# Side-chain swaps in a minibinder for a GYD domain-containing protein

The target is a GYD domain-containing protein from Amycolatopsis: MPTYRVLVRGKFDRPTEAVRAKLLANAGAADLVFSETGALAYSRHLGGFSYRVVVEVEAGEDATQRAHDQAELMAMELLEREGYPYRDLTVSSTCMDDVKVNRR

The starting design is a 66-residue minibinder: SRREARAREILMAIVREGSATPEELRELRRLLREFGEELRRNYSNPRFRRLIDKVYSGDYEDLIRQ

Predicted complex (target, then binder):
């Protein structure tokens, strides 16, 4: 099953003072890792964010699109659960199975 | 806003459950008259965009919880 590192980017949409305080309190260094549970990362300027997740999908011509759809839904669920206002989500990825062997 | 958040809440519930009450669908349709273009723009997910269009046009009989 192909594995994708999916990056979902977006912008915070006019967070209130309370939401800004929550975001600053939760800013952490571990947010730069692709994981199966996903991680939200952002600068303390709070202009935008990145969500990094690892997704496995069944092989097929639309595998990349299915990986993107799943990752975007996961990002949306996290943002809604935390109460973080967002806009303008975009998605990109790298398929991890595309590995070049550089031995010798 | 709270009204935008309510629209997102109903959309997400429909995605998770595949259905909604008639009252929820009517409420969402009213909210989409106000926020439909903005909400549609927020998502690159084509299923969300198609769902927004479907509810806005009133073509949602198959989404009503039985």
């Amino acid at each position: 099953m192909p594995t994708y590192r999916v990056l979902v980017r977006g912008k915070f949409d006019r967070p209130t003072e309370a939401v800004r305080a929550k975001l600053l309190a939760n800013a952490g260094a571990a947010d730069l890792v692709f994981s199966e549970t996903g991680a939200l990362a952002y600068s303390r300027h709070l202009g935008g964010f990145s969500y990094r997740v690892v997704v496995e999908v069944e092989a097929g011509e639309d595998a990349t699109q299915r990986a993107h759809d799943q990752a975007e839904l996961m990002a949306m669920e996290l943002l809604e659960r935390e109460g973080y206002p967002y806009r303008d989500l975009t998605v990109s990825s790298t398929c991890m199975d595309d590995v070049k062997v550089n031995r010798r | 806003s709270r009204r935008e958040a309510r629209a997102r809440e109903i959309l997400m519930a429909i995605v998770r459950e595949g259905s909604a009450t008639p009252e929820e669908l009517r409420e969402l349709r009213r909210l989409l008259r106000e926020f439909g273009e903005e909400l549609r723009r927020n998502y690159s997910n084509p299923r969300f965009r198609r769902l927004i269009d479907k509810v806005y046009s009133g073509d949602y009989e198959d989404l009503i919880r039985q």

The site includes a helical face of the target, where hydrophobic Leu73 and Met76 lie among acidic Asp69, Glu72, Glu77 and Glu80, and a neighboring loop running from Tyr86 to Leu89. All structures and outcomes below are computed, and none has been confirmed by experiment. Each step alters the best design so far, called the baseline.

Step 1. Introduced into the binder, P22E gives a predicted affinity that is compromised. Pro22, in helix 2, has no steady contact with the target, yet the variant cannot be placed reliably. The contacts do not explain the loss, and the starting design remains the baseline.

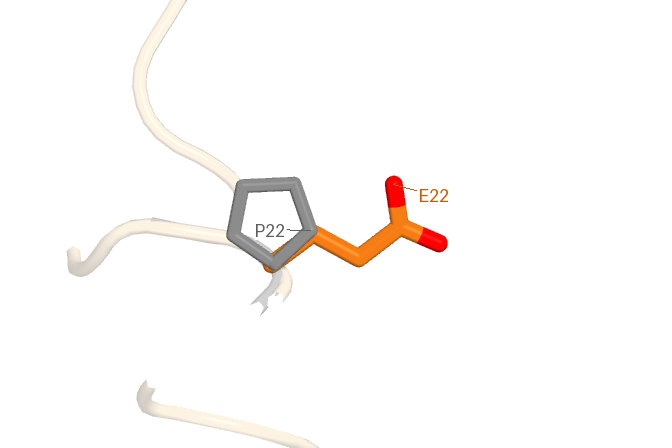
P22E is shown with the old side chain gray and the new one orange; target residues, blue in other close-ups, are too distant to appear. These views use one predicted model apiece and draw its polar contacts as dashes; the description keeps to bonds found in a majority of the models.

Step 2. Here N42D lowers predicted binding. Asn42, at the end of helix 2, rests against target Arg87 and forms a backbone hydrogen bond with Leu89. Aspartate has nearly the same shape but leaves the binding mode uncertain, perhaps because its negative charge sits poorly near target Asp88. Asn42 stays.

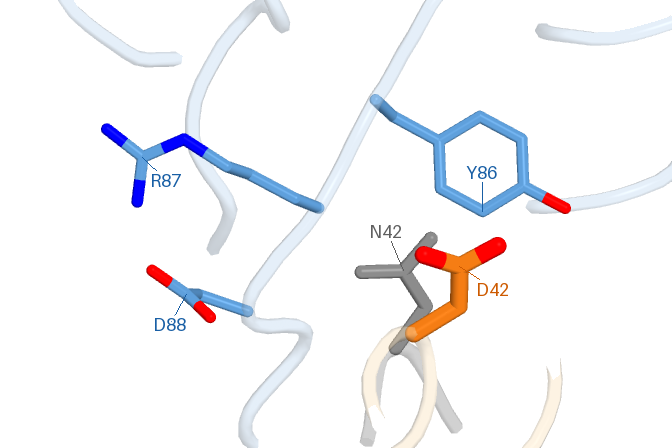
N42D is shown beside target Tyr86, Arg87 and Asp88.

Step 3. If the binder undergoes R8N, its complex with the target is expected to form less readily. Arg8, in helix 1, lies against target Glu80 and Tyr86 and makes a salt bridge with the glutamate. Short, neutral asparagine probably supplies neither the reach nor the attraction, and the swap is dropped.

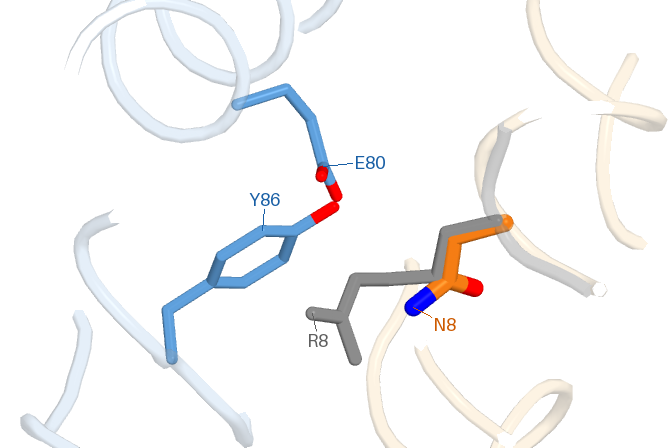
R8N is overlaid on the baseline pose near target Glu80 and Tyr86.

Step 4. The E9L, P22E and Y56A variant is set against the baseline, and its computed binding is superior. In helix 1, Glu9 has no steady partner, whereas Leu9 packs against target Glu80. Trading a negative charge for a nonpolar surface beside that acid may help, although no swap can be credited alone. Positions 22 and 56 make no lasting target contact before or after, and binder Arg41 loses its salt bridge to target Asp88. All three swaps enter the baseline, including P22E, which was unfavorable by itself.

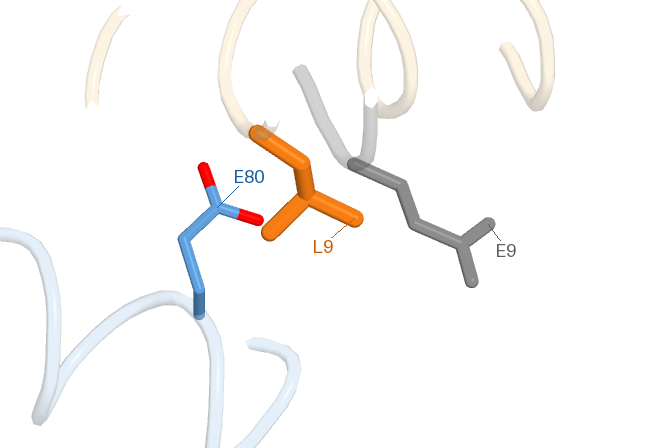
E9L is shown beside target Glu80.

Step 5. Introduced into this baseline, N45T compromises the modelled affinity. Asn45, in the loop between helices 2 and 3, hydrogen-bonds to target Gln65, Asp69 and Glu72. Threonine branches close to the backbone and offers a hydroxyl in place of an amide, so it probably cannot serve the same partners. Asn45 is retained.

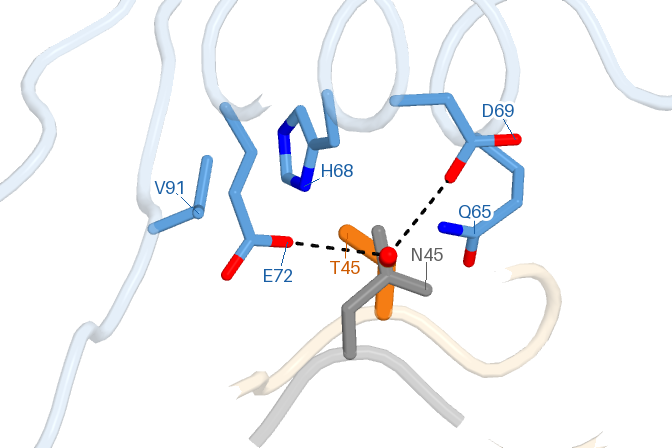
N45T is shown among target Gln65, His68, Asp69, Glu72 and Val91.

Step 6. Here Y43I sharply lowers predicted binding. From the same binder loop, Tyr43 nestles against target Met76, Tyr86 and Leu89 and hydrogen-bonds to Tyr86. Isoleucine lacks both the flat ring and the hydroxyl, and no dependable complex emerges. Hydrophobicity alone appears insufficient, and Tyr43 stays.

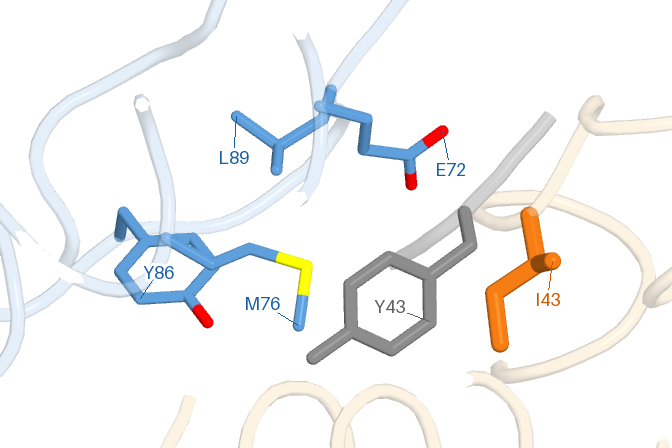
Y43I is shown with target Glu72, Met76, Tyr86 and Leu89.

Step 7. If the binder undergoes R8K, Y43P and N45Y, the complex is expected to form far less readily. Lysine keeps the charge facing target Glu80, but proline removes the aromatic ring from target Met76 and constrains the binder loop. Tyrosine may also crowd the polar partners of Asn45. These effects cannot be separated, and the baseline stands.

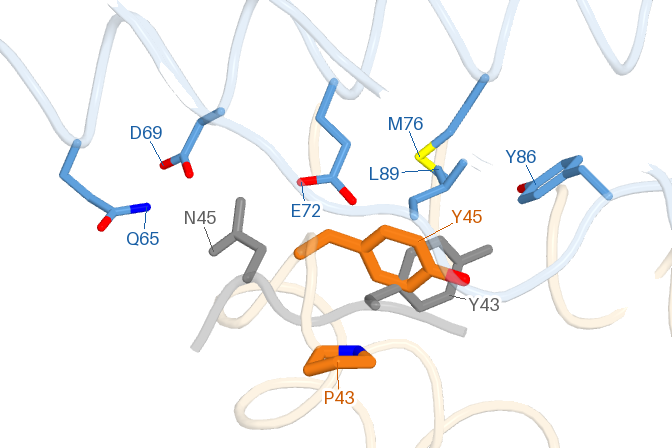
N45Y and Y43P are overlaid on the baseline pose near target Gln65, Asp69, Glu72, Met76, Tyr86 and Leu89.

Step 8. Set against the baseline, the L9I variant shows superior predicted binding. Leu9 packs against target Glu80, while Ile9 only grazes it. Elsewhere, binder Asn42 gains a backbone hydrogen bond to target Asp88. The benefit may therefore come from a small change in how the binder sits, and Ile9 is carried forward.

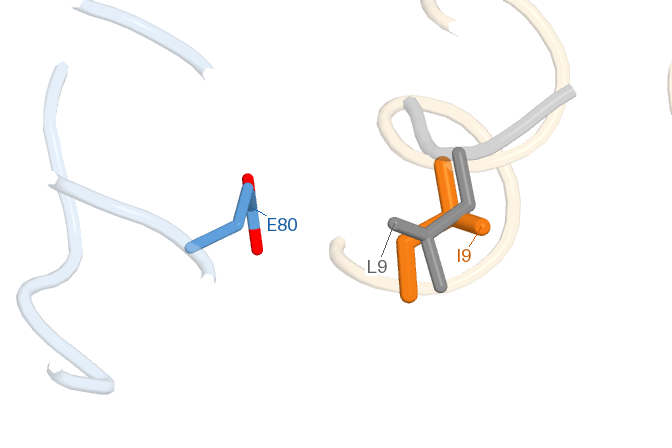
L9I is shown next to target Glu80.

Step 9. Introduced into the binder, M12Q gives a computed affinity that is severely compromised. Met12 extends from helix 1 across target Leu73, Met76, Glu77 and Glu80. Glutamine is similar in length, but burying its polar amide against leucine and methionine would likely cost hydrogen bonds to water. Met12 is kept.

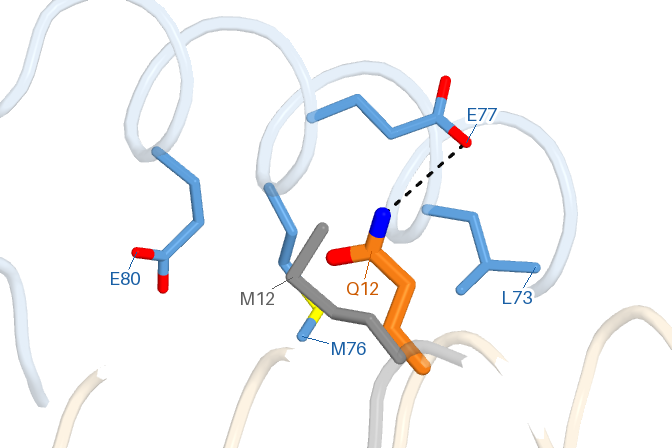
M12Q is shown against target Leu73, Met76, Glu77 and Glu80.

Step 10. Here R8F greatly lowers modelled binding. Phenylalanine could in principle pack against target Tyr86, but it cannot replace the salt bridge to Glu80, and the variant has no well-defined placement. Together with step 3, this suggests that position 8 needs charge as well as size. Arg8 remains.

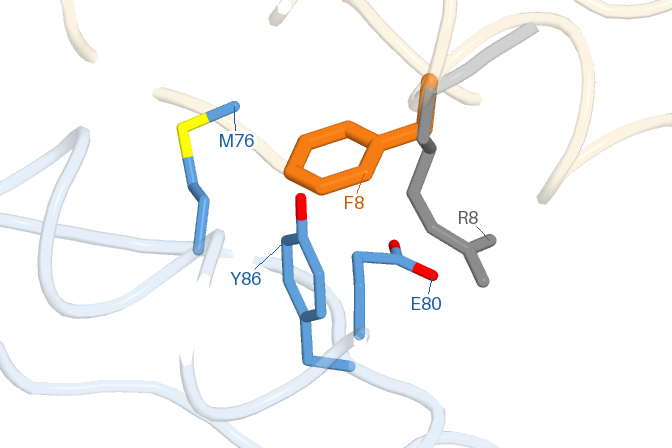
R8F is overlaid on the baseline pose beside target Met76, Glu80 and Tyr86.

Step 11. If the binder undergoes Y43F, N45F and R47Q, the complex is predicted to form much less readily. Each swap removes polar chemistry: the Tyr43 hydroxyl near target Tyr86, the hydrogen-bonding Asn45 amide, and the charge of Arg47. That helix 3 arginine touches target Gln65 and forms a salt bridge with Asp69. Any of these losses could contribute, and none of the swaps is kept.

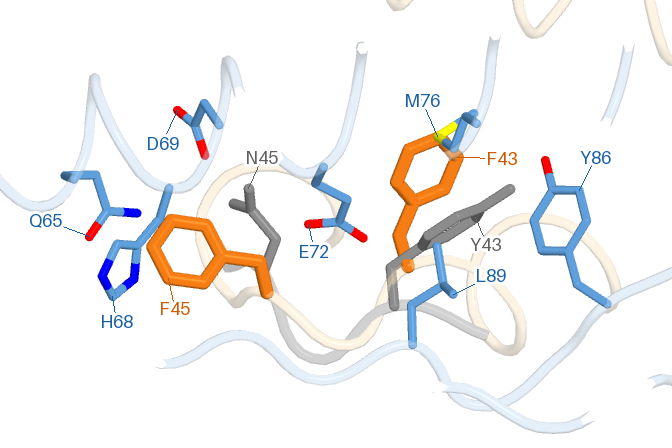
N45F and Y43F are shown with target Gln65, Asp69, Glu72, Met76, Tyr86 and Leu89.

Step 12. The V15A, N42D and F48P variant is compared with the baseline, and its computed binding is far inferior. Val15 in helix 1 contacts target Leu73, and Phe48 in helix 3 contacts target Glu72 and Met76. Alanine offers less nonpolar surface, proline may distort the helix, and N42D was already unfavorable alone. The share of each is unknown, and the baseline holds.

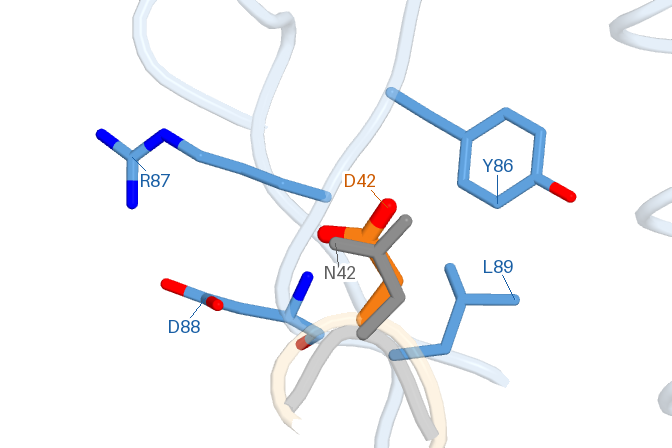
N42D is overlaid on the baseline pose along target Tyr86, Arg87, Asp88 and Leu89.

Step 13. Introduced into the binder, E37A gives a predicted affinity that is greatly improved. Neither side chain at this helix 2 position touches the target steadily, although binder Phe48 gains contact with target Asp69. The effect seems indirect: alanine favors helices, and removing a negative charge may ease repulsion from the acidic site. Ala37 joins the baseline.

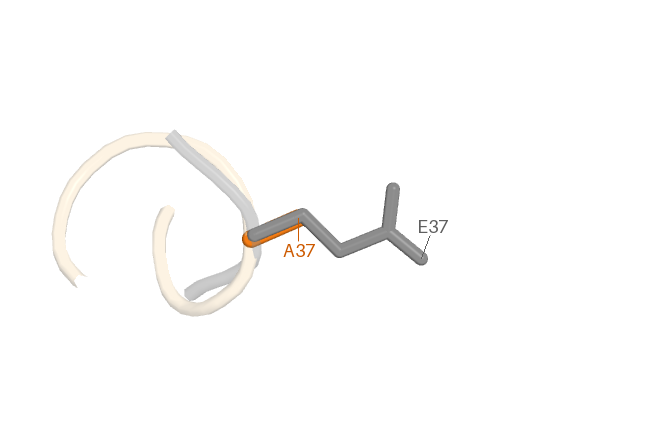
E37A is shown with no target residue near enough to be drawn.

Step 14. Here M12F, N42A and P46L together lower predicted binding steeply. A rigid ring may fit poorly where flexible Met12 meets target Leu73 and Met76, and alanine offers target Arg87 less surface than Asn42 does. Pro46 only brushes target Gln65 but may shape the start of helix 3. No single cause is isolated, and the swaps are discarded.

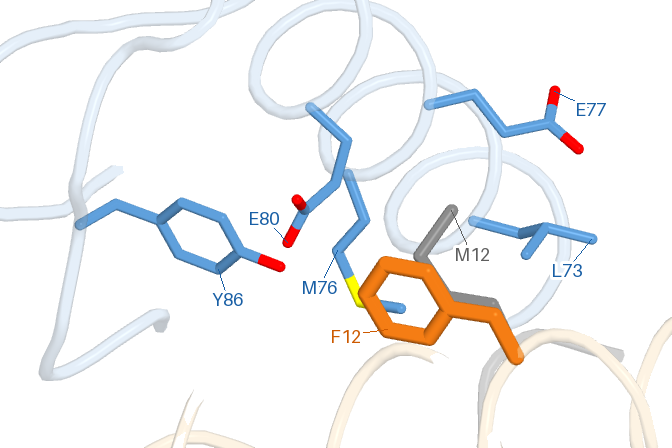
M12F is shown among target Leu73, Met76, Glu77, Glu80 and Tyr86.

Step 15. If the binder undergoes M12F, N42D and A56Y, the complex is expected to form far less readily. A56Y restores the original tyrosine at a helix 3 position with no steady target contact. The other swaps alter residues touching the target's helical face and loop, making them likelier, though unproven, causes. The baseline is unchanged.

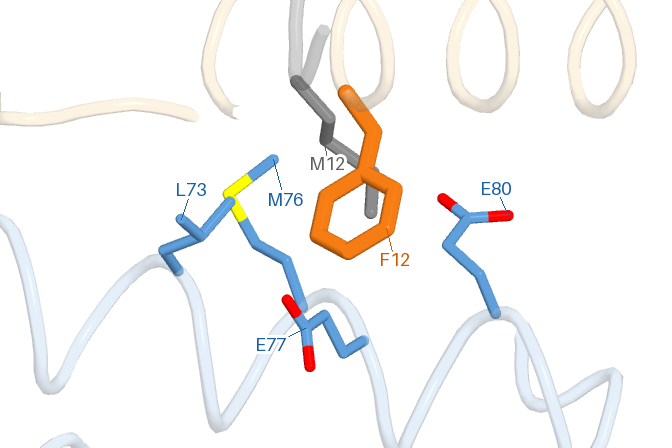
M12F is shown facing target Leu73, Met76, Glu77 and Glu80.

Step 16. Set against the baseline, the R8K, R41A and P46D variant shows far inferior modelled binding. Binder Arg41 and Pro46 only skim target Asp88 and Gln65, respectively, but both swaps make the binder more negative near an acidic surface. Lysine may also meet target Glu80 and Tyr86 less well than arginine's broad guanidinium group. With no reliable pose these remain inferences, and the variant is set aside.

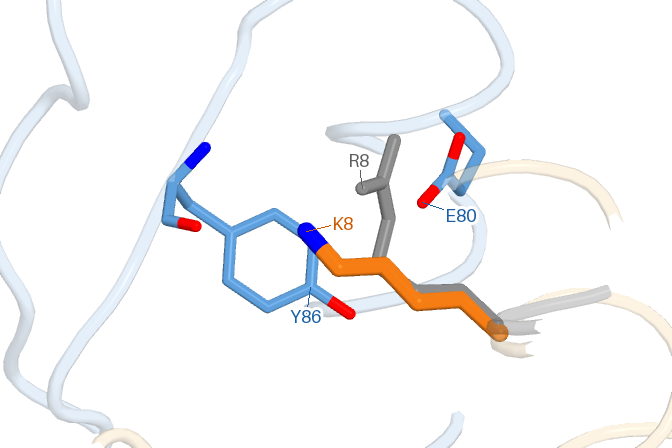
R8K is overlaid on the baseline pose next to target Glu80 and Tyr86.

The best design is that of step 13, which carries E9I, P22E, E37A and Y56A and is predicted to bind far better than the start: SRREARARIILMAIVREGSATEEELRELRRLLREFGAELRRNYSNPRFRRLIDKVASGDYEDLIRQ

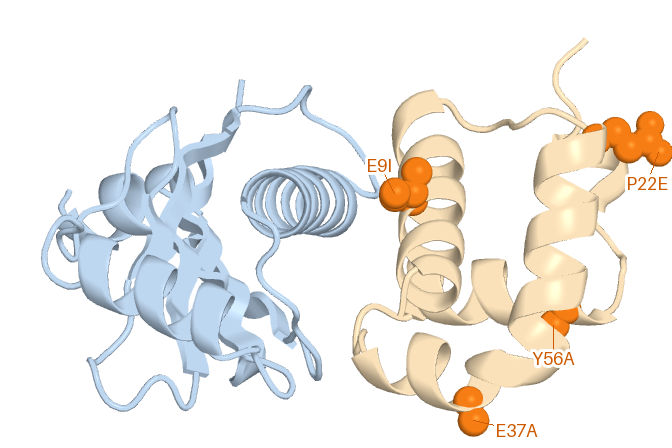
The final complex is shown with the target pale blue, the binder pale orange and side chains that differ from the start as orange spheres.

Against this target, the predictions favor nonpolar packing surrounded by matched polar groups. Binder Met12, Val15 and Phe48 cover target Leu73 and Met76, with a flexible, nonpolar side chain preferred at position 12. Binder Tyr43 supplies a hydrogen-bonding aromatic group between the target's helical face and loop, while Asn42 and Ser44 pair with that loop's backbone. Small neutral amides are favored at binder positions 42 and 45. Around the edge, binder Arg8 pairs with target Glu80, Arg16 with Glu77, and Arg47 with Asp62 and Asp69.

The predictions disfavor an uncharged residue at binder position 8, a polar amide at 12, an acid at 42, and the branched replacements tried at 43 and 45. They favor keeping those central contacts intact, with nonpolar residues in place of the peripheral glutamates at position 37 and, less certainly, position 9.